Biochemist: The target is a DUF4224 domain-containing protein, and the binder is an antibody Fv.

Target sequence: MTQYLSRNELCELTGTPRRARQISWLTEQGWPFVVTVQGQIRVARAYHDKRLGISEHGTGRATRADVPLNLDAA

Starting design: VH: EVQLVESGGDLVKPGGSLKLSCAASRFTFSNFTMSWVRQTPDKRLEWVATIFNNGGTAYYPDSVKGRFTISRDNAKNTLYLQMSSLRSEDTAMYYCARGLYGALAYWGQGTSVTVSS VL: DVVMTQTPLSLPVSLGDQASISCRSSQSLLDDYGDNYLHWYLQKPGQSPKVLMYKASSRASGVSDRFSGSGSGTDFTLKISRVEAEDLGVYFCSQNQEMRYTFGAGTKLELK

Modelled complex:
Amino acid sequence: MTQYLSRNELCELTGTPRRARQISWLTEQGWPFVVTVQGQIRVARAYHDKRLGISEHGTGRATRADVPLNLDAA
Amino acid sequence: EVQLVESGGDLVKPGGSLKLSCAASRFTFSNFTMSWVRQTPDKRLEWVATIFNNGGTAYYPDSVKGRFTISRDNAKNTLYLQMSSLRSEDTAMYYCARGLYGALAYWGQGTSVTVSS
Amino acid sequence: DVVMTQTPLSLPVSLGDQASISCRSSQSLLDDYGDNYLHWYLQKPGQSPKVLMYKASSRASGVSDRFSGSGSGTDFTLKISRVEAEDLGVYFCSQNQEMRYTFGAGTKLELK
Repeated sequence: MTQYLSRNELCELTGTPRRARQISWLTEQGWPFVVTVQGQIRVARAYHDKRLGISEHGTGRATRADVPLNLDAA
Repeated sequence: EVQLVESGGDLVKPGGSLKLSCAASRFTFSNFTMSWVRQTPDKRLEWVATIFNNGGTAYYPDSVKGRFTISRDNAKNTLYLQMSSLRSEDTAMYYCARGLYGALAYWGQGTSVTVSS
Repeated sequence: DVVMTQTPLSLPVSLGDQASISCRSSQSLLDDYGDNYLHWYLQKPGQSPKVLMYKASSRASGVSDRFSGSGSGTDFTLKISRVEAEDLGVYFCSQNQEMRYTFGAGTKLELK
């Protein structure tokens, strides 16, 4: 897998296919992202997985995702 | 671990209606896209609906568009499928599934719907 | 809709055999980030489907390294290096371009 969310994954995360609304959602929810000179929205996969409690290599331990990531509480 | 439990499957007559529920637990339900997928008696899998995490946008194949409505209640951790104008070809096992990386990462046990005269 | 074609539909094997399952899509599944939106699922007898492979080649958590996925664009292959009894069941490929899932018809991996 690539290191950034794909177009479909951005739609799933933000709840919209519309780029301007995706940017607004990411900003409002405090997600780090950049927009390339070609207009691609880049959200790091590692950040996404950590914030949503996703584990690719768990050995039977559940990843807890009871509360969205709170960067200020860290 | 992620837990999805479907309910509400029944025997109904053609033209009838039925509402399925899926209870979600052991993950933050409001973070994830949810889908319904059905398995027909010939064992083929057919996607029937997807709803985004915020509940605002839903997608359907043409075979069910206008007859089925997916919805979610994030406060109750519950996904729904309202089915109307049911036909014999809607007979299937209906699965609730959680999306990840464009795939359906976790599936419930299913609830059976039979549409027969 | 994107049509997914699996071959073979039935694959009889002996335990310890290598097995190979093909999936072909009617359109390219390669996105502009270099990912192929092709996923593999296994449905064991009496169970629900479970994700096996993400995006053609990435094994899901807990999946044995005996499974490998390959291919790009329209042609994809799932390989099992040594079939074990727990691998028996029906394998499905799927795609989800434009938020519209379609599935292959399935390949039943079964004992000779």

Where is the site?

Structural biologist: It spans the target's N-terminus, the R7–T14 helix and following loop, a strand around I41, and the stretch from R45 to E56. Numbering runs sequentially along each chain. Every structure and outcome here is computed rather than measured.

Biochemist: VH F32 in CDR-H1 rests against target I54. True or false: VH F32->P strengthens binding.

Structural biologist: False; predicted binding gets much weaker. No reliable pose emerges, but proline probably sacrifices the hydrophobic contact and constrains the loop.

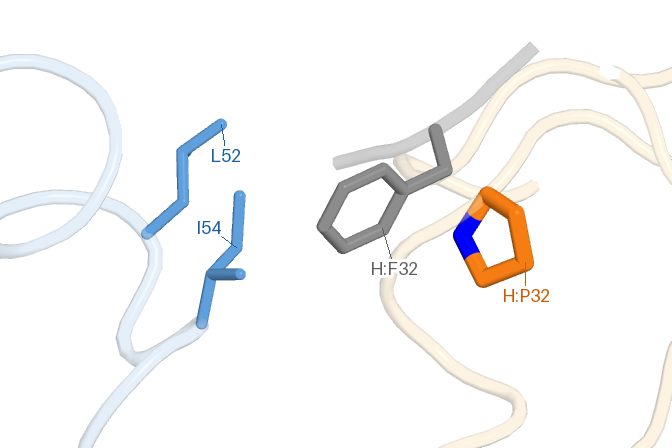
VH F32->P near target L52 and I54, with the old side chain gray, the new one orange and target residues blue. Only one of the repeated predictions is pictured each time, with dashes for its possible hydrogen bonds; some don't hold up in repeat predictions, and the text doesn't count them.

Biochemist: VH F27 has no steady contact, while VH Y101 in CDR-H3 touches target M1 and E56 and hydrogen-bonds to D49. Would VH F27->I/Y101->K lose grip?

Structural biologist: Yes, its modelled grip loosens greatly, leaving the pose uncertain. Lysine may not replace the ring's packing despite the nearby acids, though either change could be responsible.

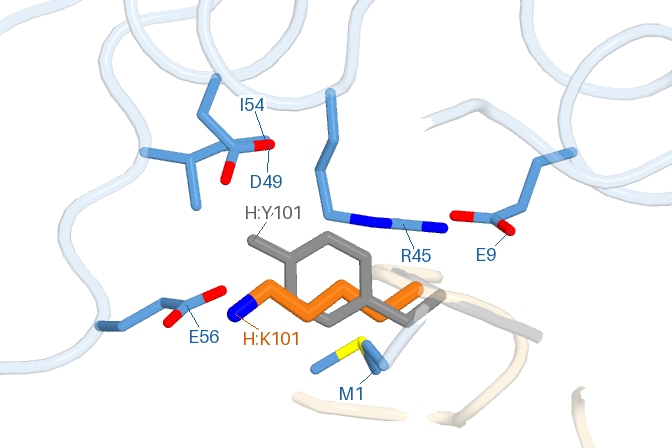
VH Y101->K, laid onto the earlier pose, near target M1, D49 and E56.

Biochemist: VL M99 in CDR-L3 lies against target N8 and E12. Evaluate VL M99->D: better, worse or equivalent?

Structural biologist: A far worse binder, by prediction, with no trustworthy pose. Aspartate likely loses packing and repels target E12.

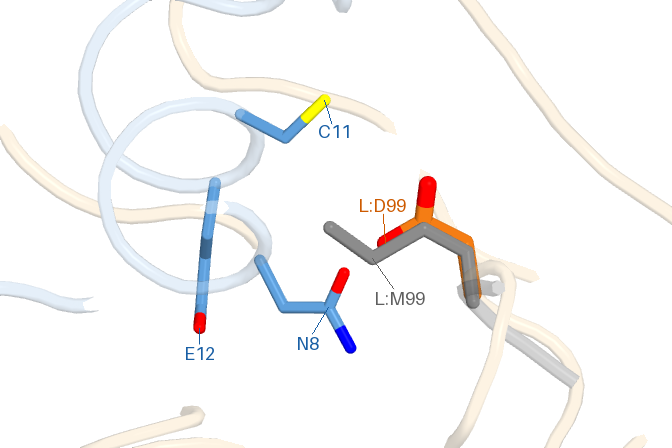
VL M99->D beside target N8, C11 and E12.

Biochemist: VH F52 in CDR-H2 covers target C11, G15 and T16. Does VH F52->L weaken or strengthen binding?

Structural biologist: It weakens predicted binding. The geometry is unresolved, but a flat ring may cover this helix end better than branched leucine.

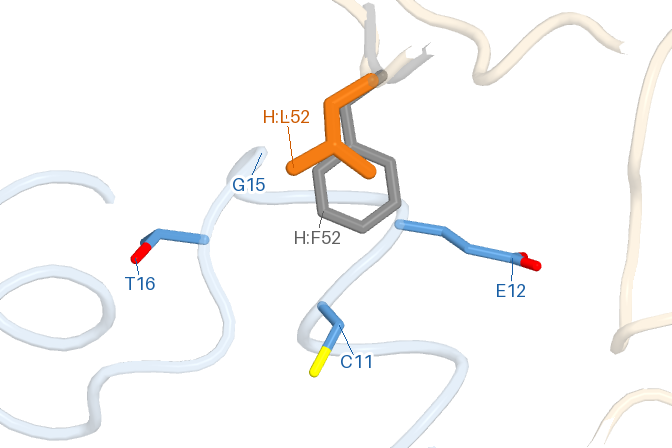
VH F52->L, superimposed on the earlier pose, near target C11, G15 and T16.

Biochemist: VH A105 lacks a steady contact, and VL Q97 grazes target N8. Does VH A105->G/VL Q97->L hurt binding?

Structural biologist: Yes, it is predicted to hurt, and the binder has no clear placement. Such sparse contacts don't explain the loss.

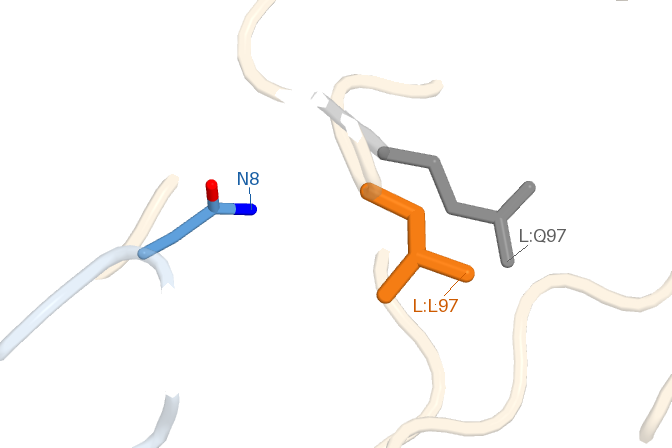
VL Q97->L near target N8.

Biochemist: VL D31 just brushes target S6, as VL A60 does target E56. Will VL D31->N/A60->G engage the target more strongly?

Structural biologist: No, less strongly in the model, without a dependable pose. Lost charge or added flexibility might matter, but this trial cannot separate them.

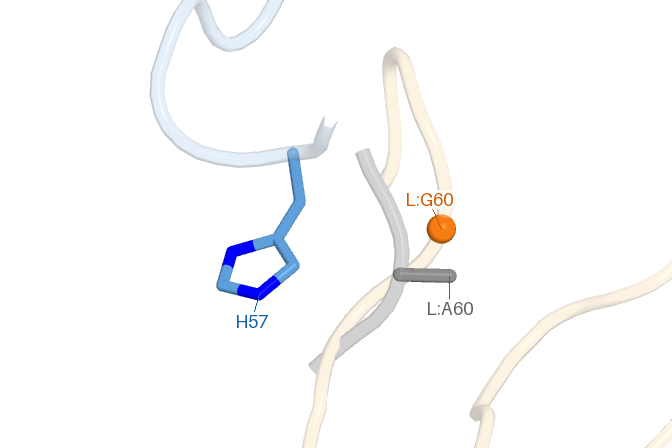
VL A60->G near target H57.

Biochemist: Back to VH F32, against target I54. True or false: VH F32->Y strengthens binding.

Structural biologist: False; computed binding weakens, though less than with proline. The pose is uncertain; perhaps the ring helps but its added hydroxyl fits poorly.

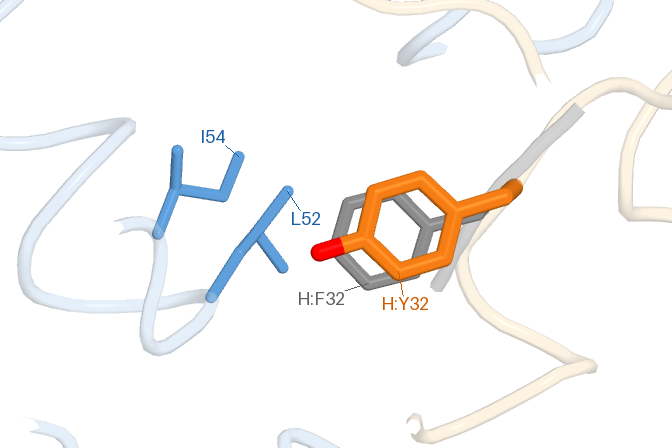
VH F32->Y beside target L52 and I54.

Biochemist: In CDR-L1, VL Y33 touches target S6 and Q40 and hydrogen-bonds to the I41 backbone. VL D35 hydrogen-bonds to target T2 and pairs with R45, though close to E9. Would VL Y33->P/D35->K lose grip?

Structural biologist: Yes, its predicted grip loosens, and no convincing pose forms. Proline removes the ring and hydroxyl, and lysine could repel target R45; either might contribute.

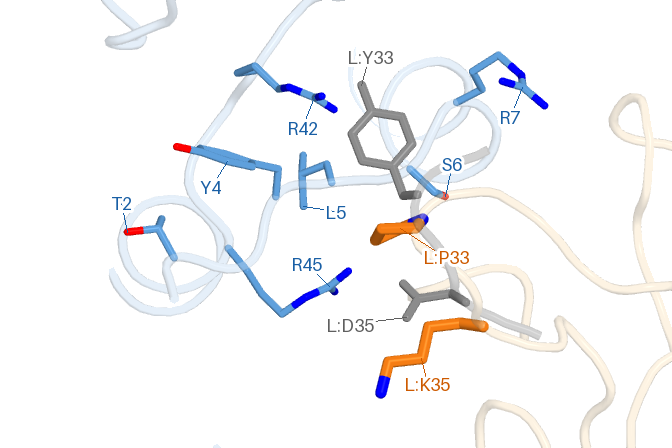
VL Y33->P/D35->K near target T2, S6 and R45.

Biochemist: Those tyrosines, VH Y101 and VL Y33, hydrogen-bond to target D49 and I41 respectively. Evaluate VH Y101->N/VL Y33->N.

Structural biologist: A much worse binder is predicted, its placement unclear. Asparagine probably lacks tyrosine's reach and surface, although neither change is isolated.

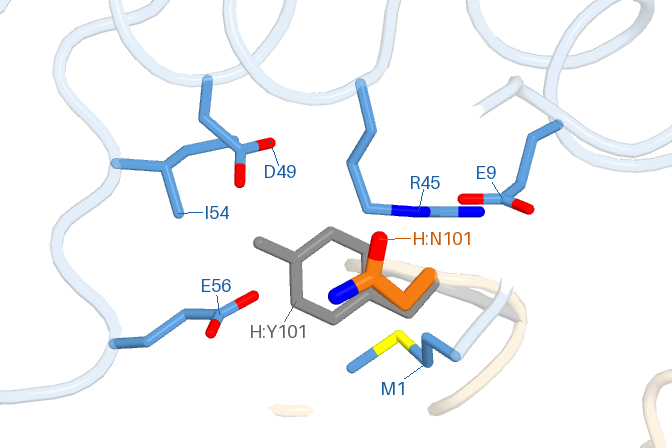
VH Y101->N, overlaid on the earlier pose, near target M1, D49 and E56.

Biochemist: VH N31 in CDR-H1 sits against target L52. Does VH N31->Y weaken or strengthen binding?

Structural biologist: It greatly strengthens predicted binding, and this becomes the current lead. Tyrosine keeps that contact, probably offering leucine a broader nonpolar face. Elsewhere, VL D35 now touches target M1, and VL K55 hydrogen-bonds to target S6.

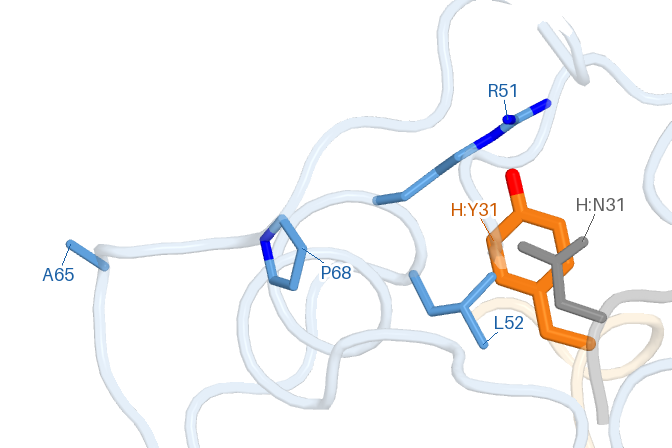
VH N31->Y near target R51 and L52.

Biochemist: VL Y54, a framework residue, leans on target E56. Does VL Y54->S hurt the current lead's binding?

Structural biologist: Yes, badly, according to the prediction. No pose is reliable, but serine is presumably too short to support that glutamate.

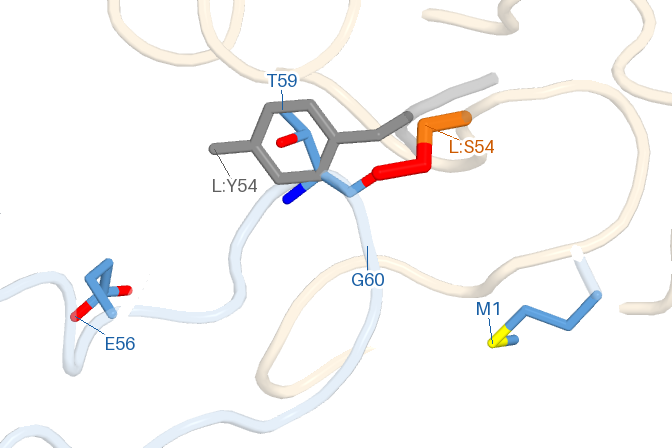
VL Y54->S near target M1 and E56.

Biochemist: VL Y37 in CDR-L1 contacts target N8. Will VL Y37->E engage the target more strongly?

Structural biologist: Yes, far more strongly in the model, so it joins VH N31->Y in the current lead. Glutamate hydrogen-bonds to target S6, and VH Y101 gains packing against target E9. A carboxylate plausibly suits the start of this helix, where the helix dipole favors negative charge.

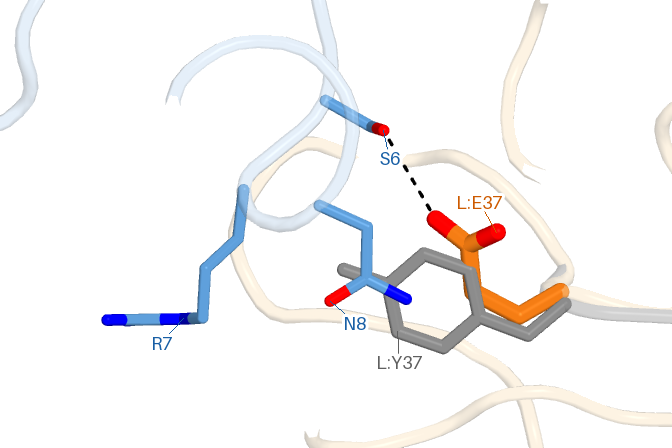
VL Y37->E beside target S6, R7 and N8.

Biochemist: VL S61 in CDR-L2 touches target E56. True or false: VL S61->Y strengthens binding.

Structural biologist: False; predicted binding is essentially unchanged, and the current lead keeps serine. Tyrosine reaches target H57 and G58, but VH Y106 loses its hydrogen bond to target E56. These effects may cancel.

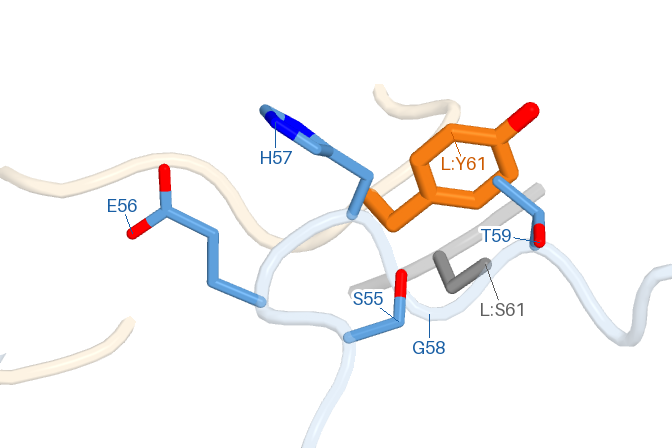
VL S61->Y near target E56, H57 and G58.

Biochemist: VH Y101 now touches target M1, E9, R45, D49 and E56, still hydrogen-bonding to D49. Would VH Y101->S lose grip?

Structural biologist: Yes, its computed grip loosens sharply. Serine hydrogen-bonds to target H57 instead. New contacts appear elsewhere, including from VH G102 to target E12, but VH T33 and F52 lose their packing on that glutamate. With the lysine and asparagine variants, this suggests the site needs the large ring.

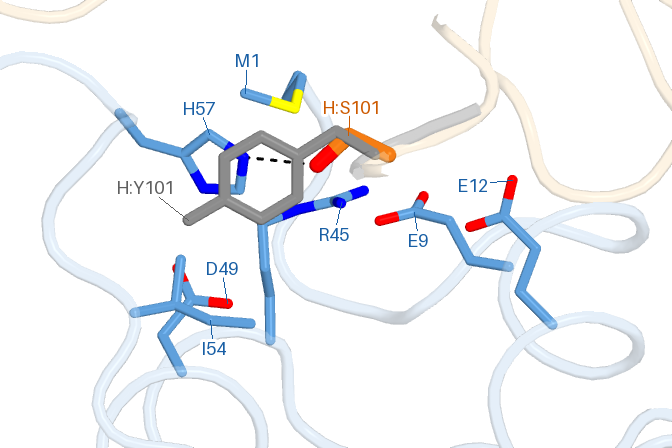
VH Y101->S among target E9, R45, D49 and H57.

Biochemist: VH T57 in CDR-H2 now only skims target G15, and VH G99 in CDR-H3 has no steady contact. Evaluate VH T57->I/G99->S.

Structural biologist: A better binder, as predicted, and both changes enter the current lead. Isoleucine nestles against target T16 and P17, and serine hydrogen-bonds to target E12, although VH N54 loses its bond to the target's G15 backbone. Either new contact could account for the gain.

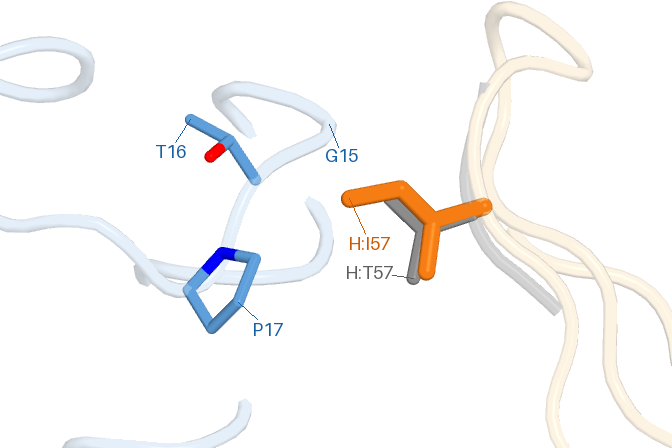
VH T57->I beside target G15, T16 and P17.

Biochemist: Which design is best overall?

Structural biologist: The one carrying VH N31->Y/T57->I/G99->S and VL Y37->E. It is predicted to bind far better than the start, with a confidently modelled interface.

Final design: VH: EVQLVESGGDLVKPGGSLKLSCAASRFTFSYFTMSWVRQTPDKRLEWVATIFNNGGIAYYPDSVKGRFTISRDNAKNTLYLQMSSLRSEDTAMYYCARSLYGALAYWGQGTSVTVSS VL: DVVMTQTPLSLPVSLGDQASISCRSSQSLLDDYGDNELHWYLQKPGQSPKVLMYKASSRASGVSDRFSGSGSGTDFTLKISRVEAEDLGVYFCSQNQEMRYTFGAGTKLELK

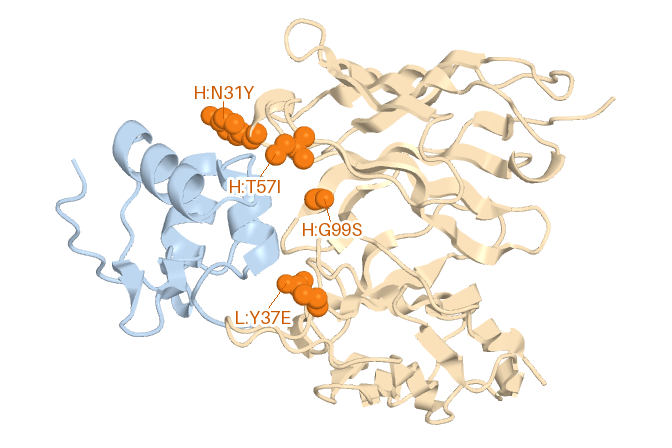
The whole final complex, with the target pale blue, the binder pale orange and side chains differing from the start as orange spheres.

Biochemist: What does this target want from a binder?

Structural biologist: The predictions favor aromatic rings across the site: tyrosine at VH 31 against target L52, phenylalanine at VH 32 against target I54, and phenylalanine at VH 52 over the helix end. Tyrosine also suits VH 101, reaching target D49, and VL 54, supporting target E56.

Near the start of the target helix, they favor glutamate at VL 37 and methionine at VL 99. VH I57 with S99 is favored as a pair, and VL Y33 and D35 look worth keeping, though neither is changed alone.

They argue against shrinking the interface rings, putting proline or tyrosine at VH 32, or placing an acid at VL 99 beside target E12. Extra bulk at VL 61 brings no predicted gain.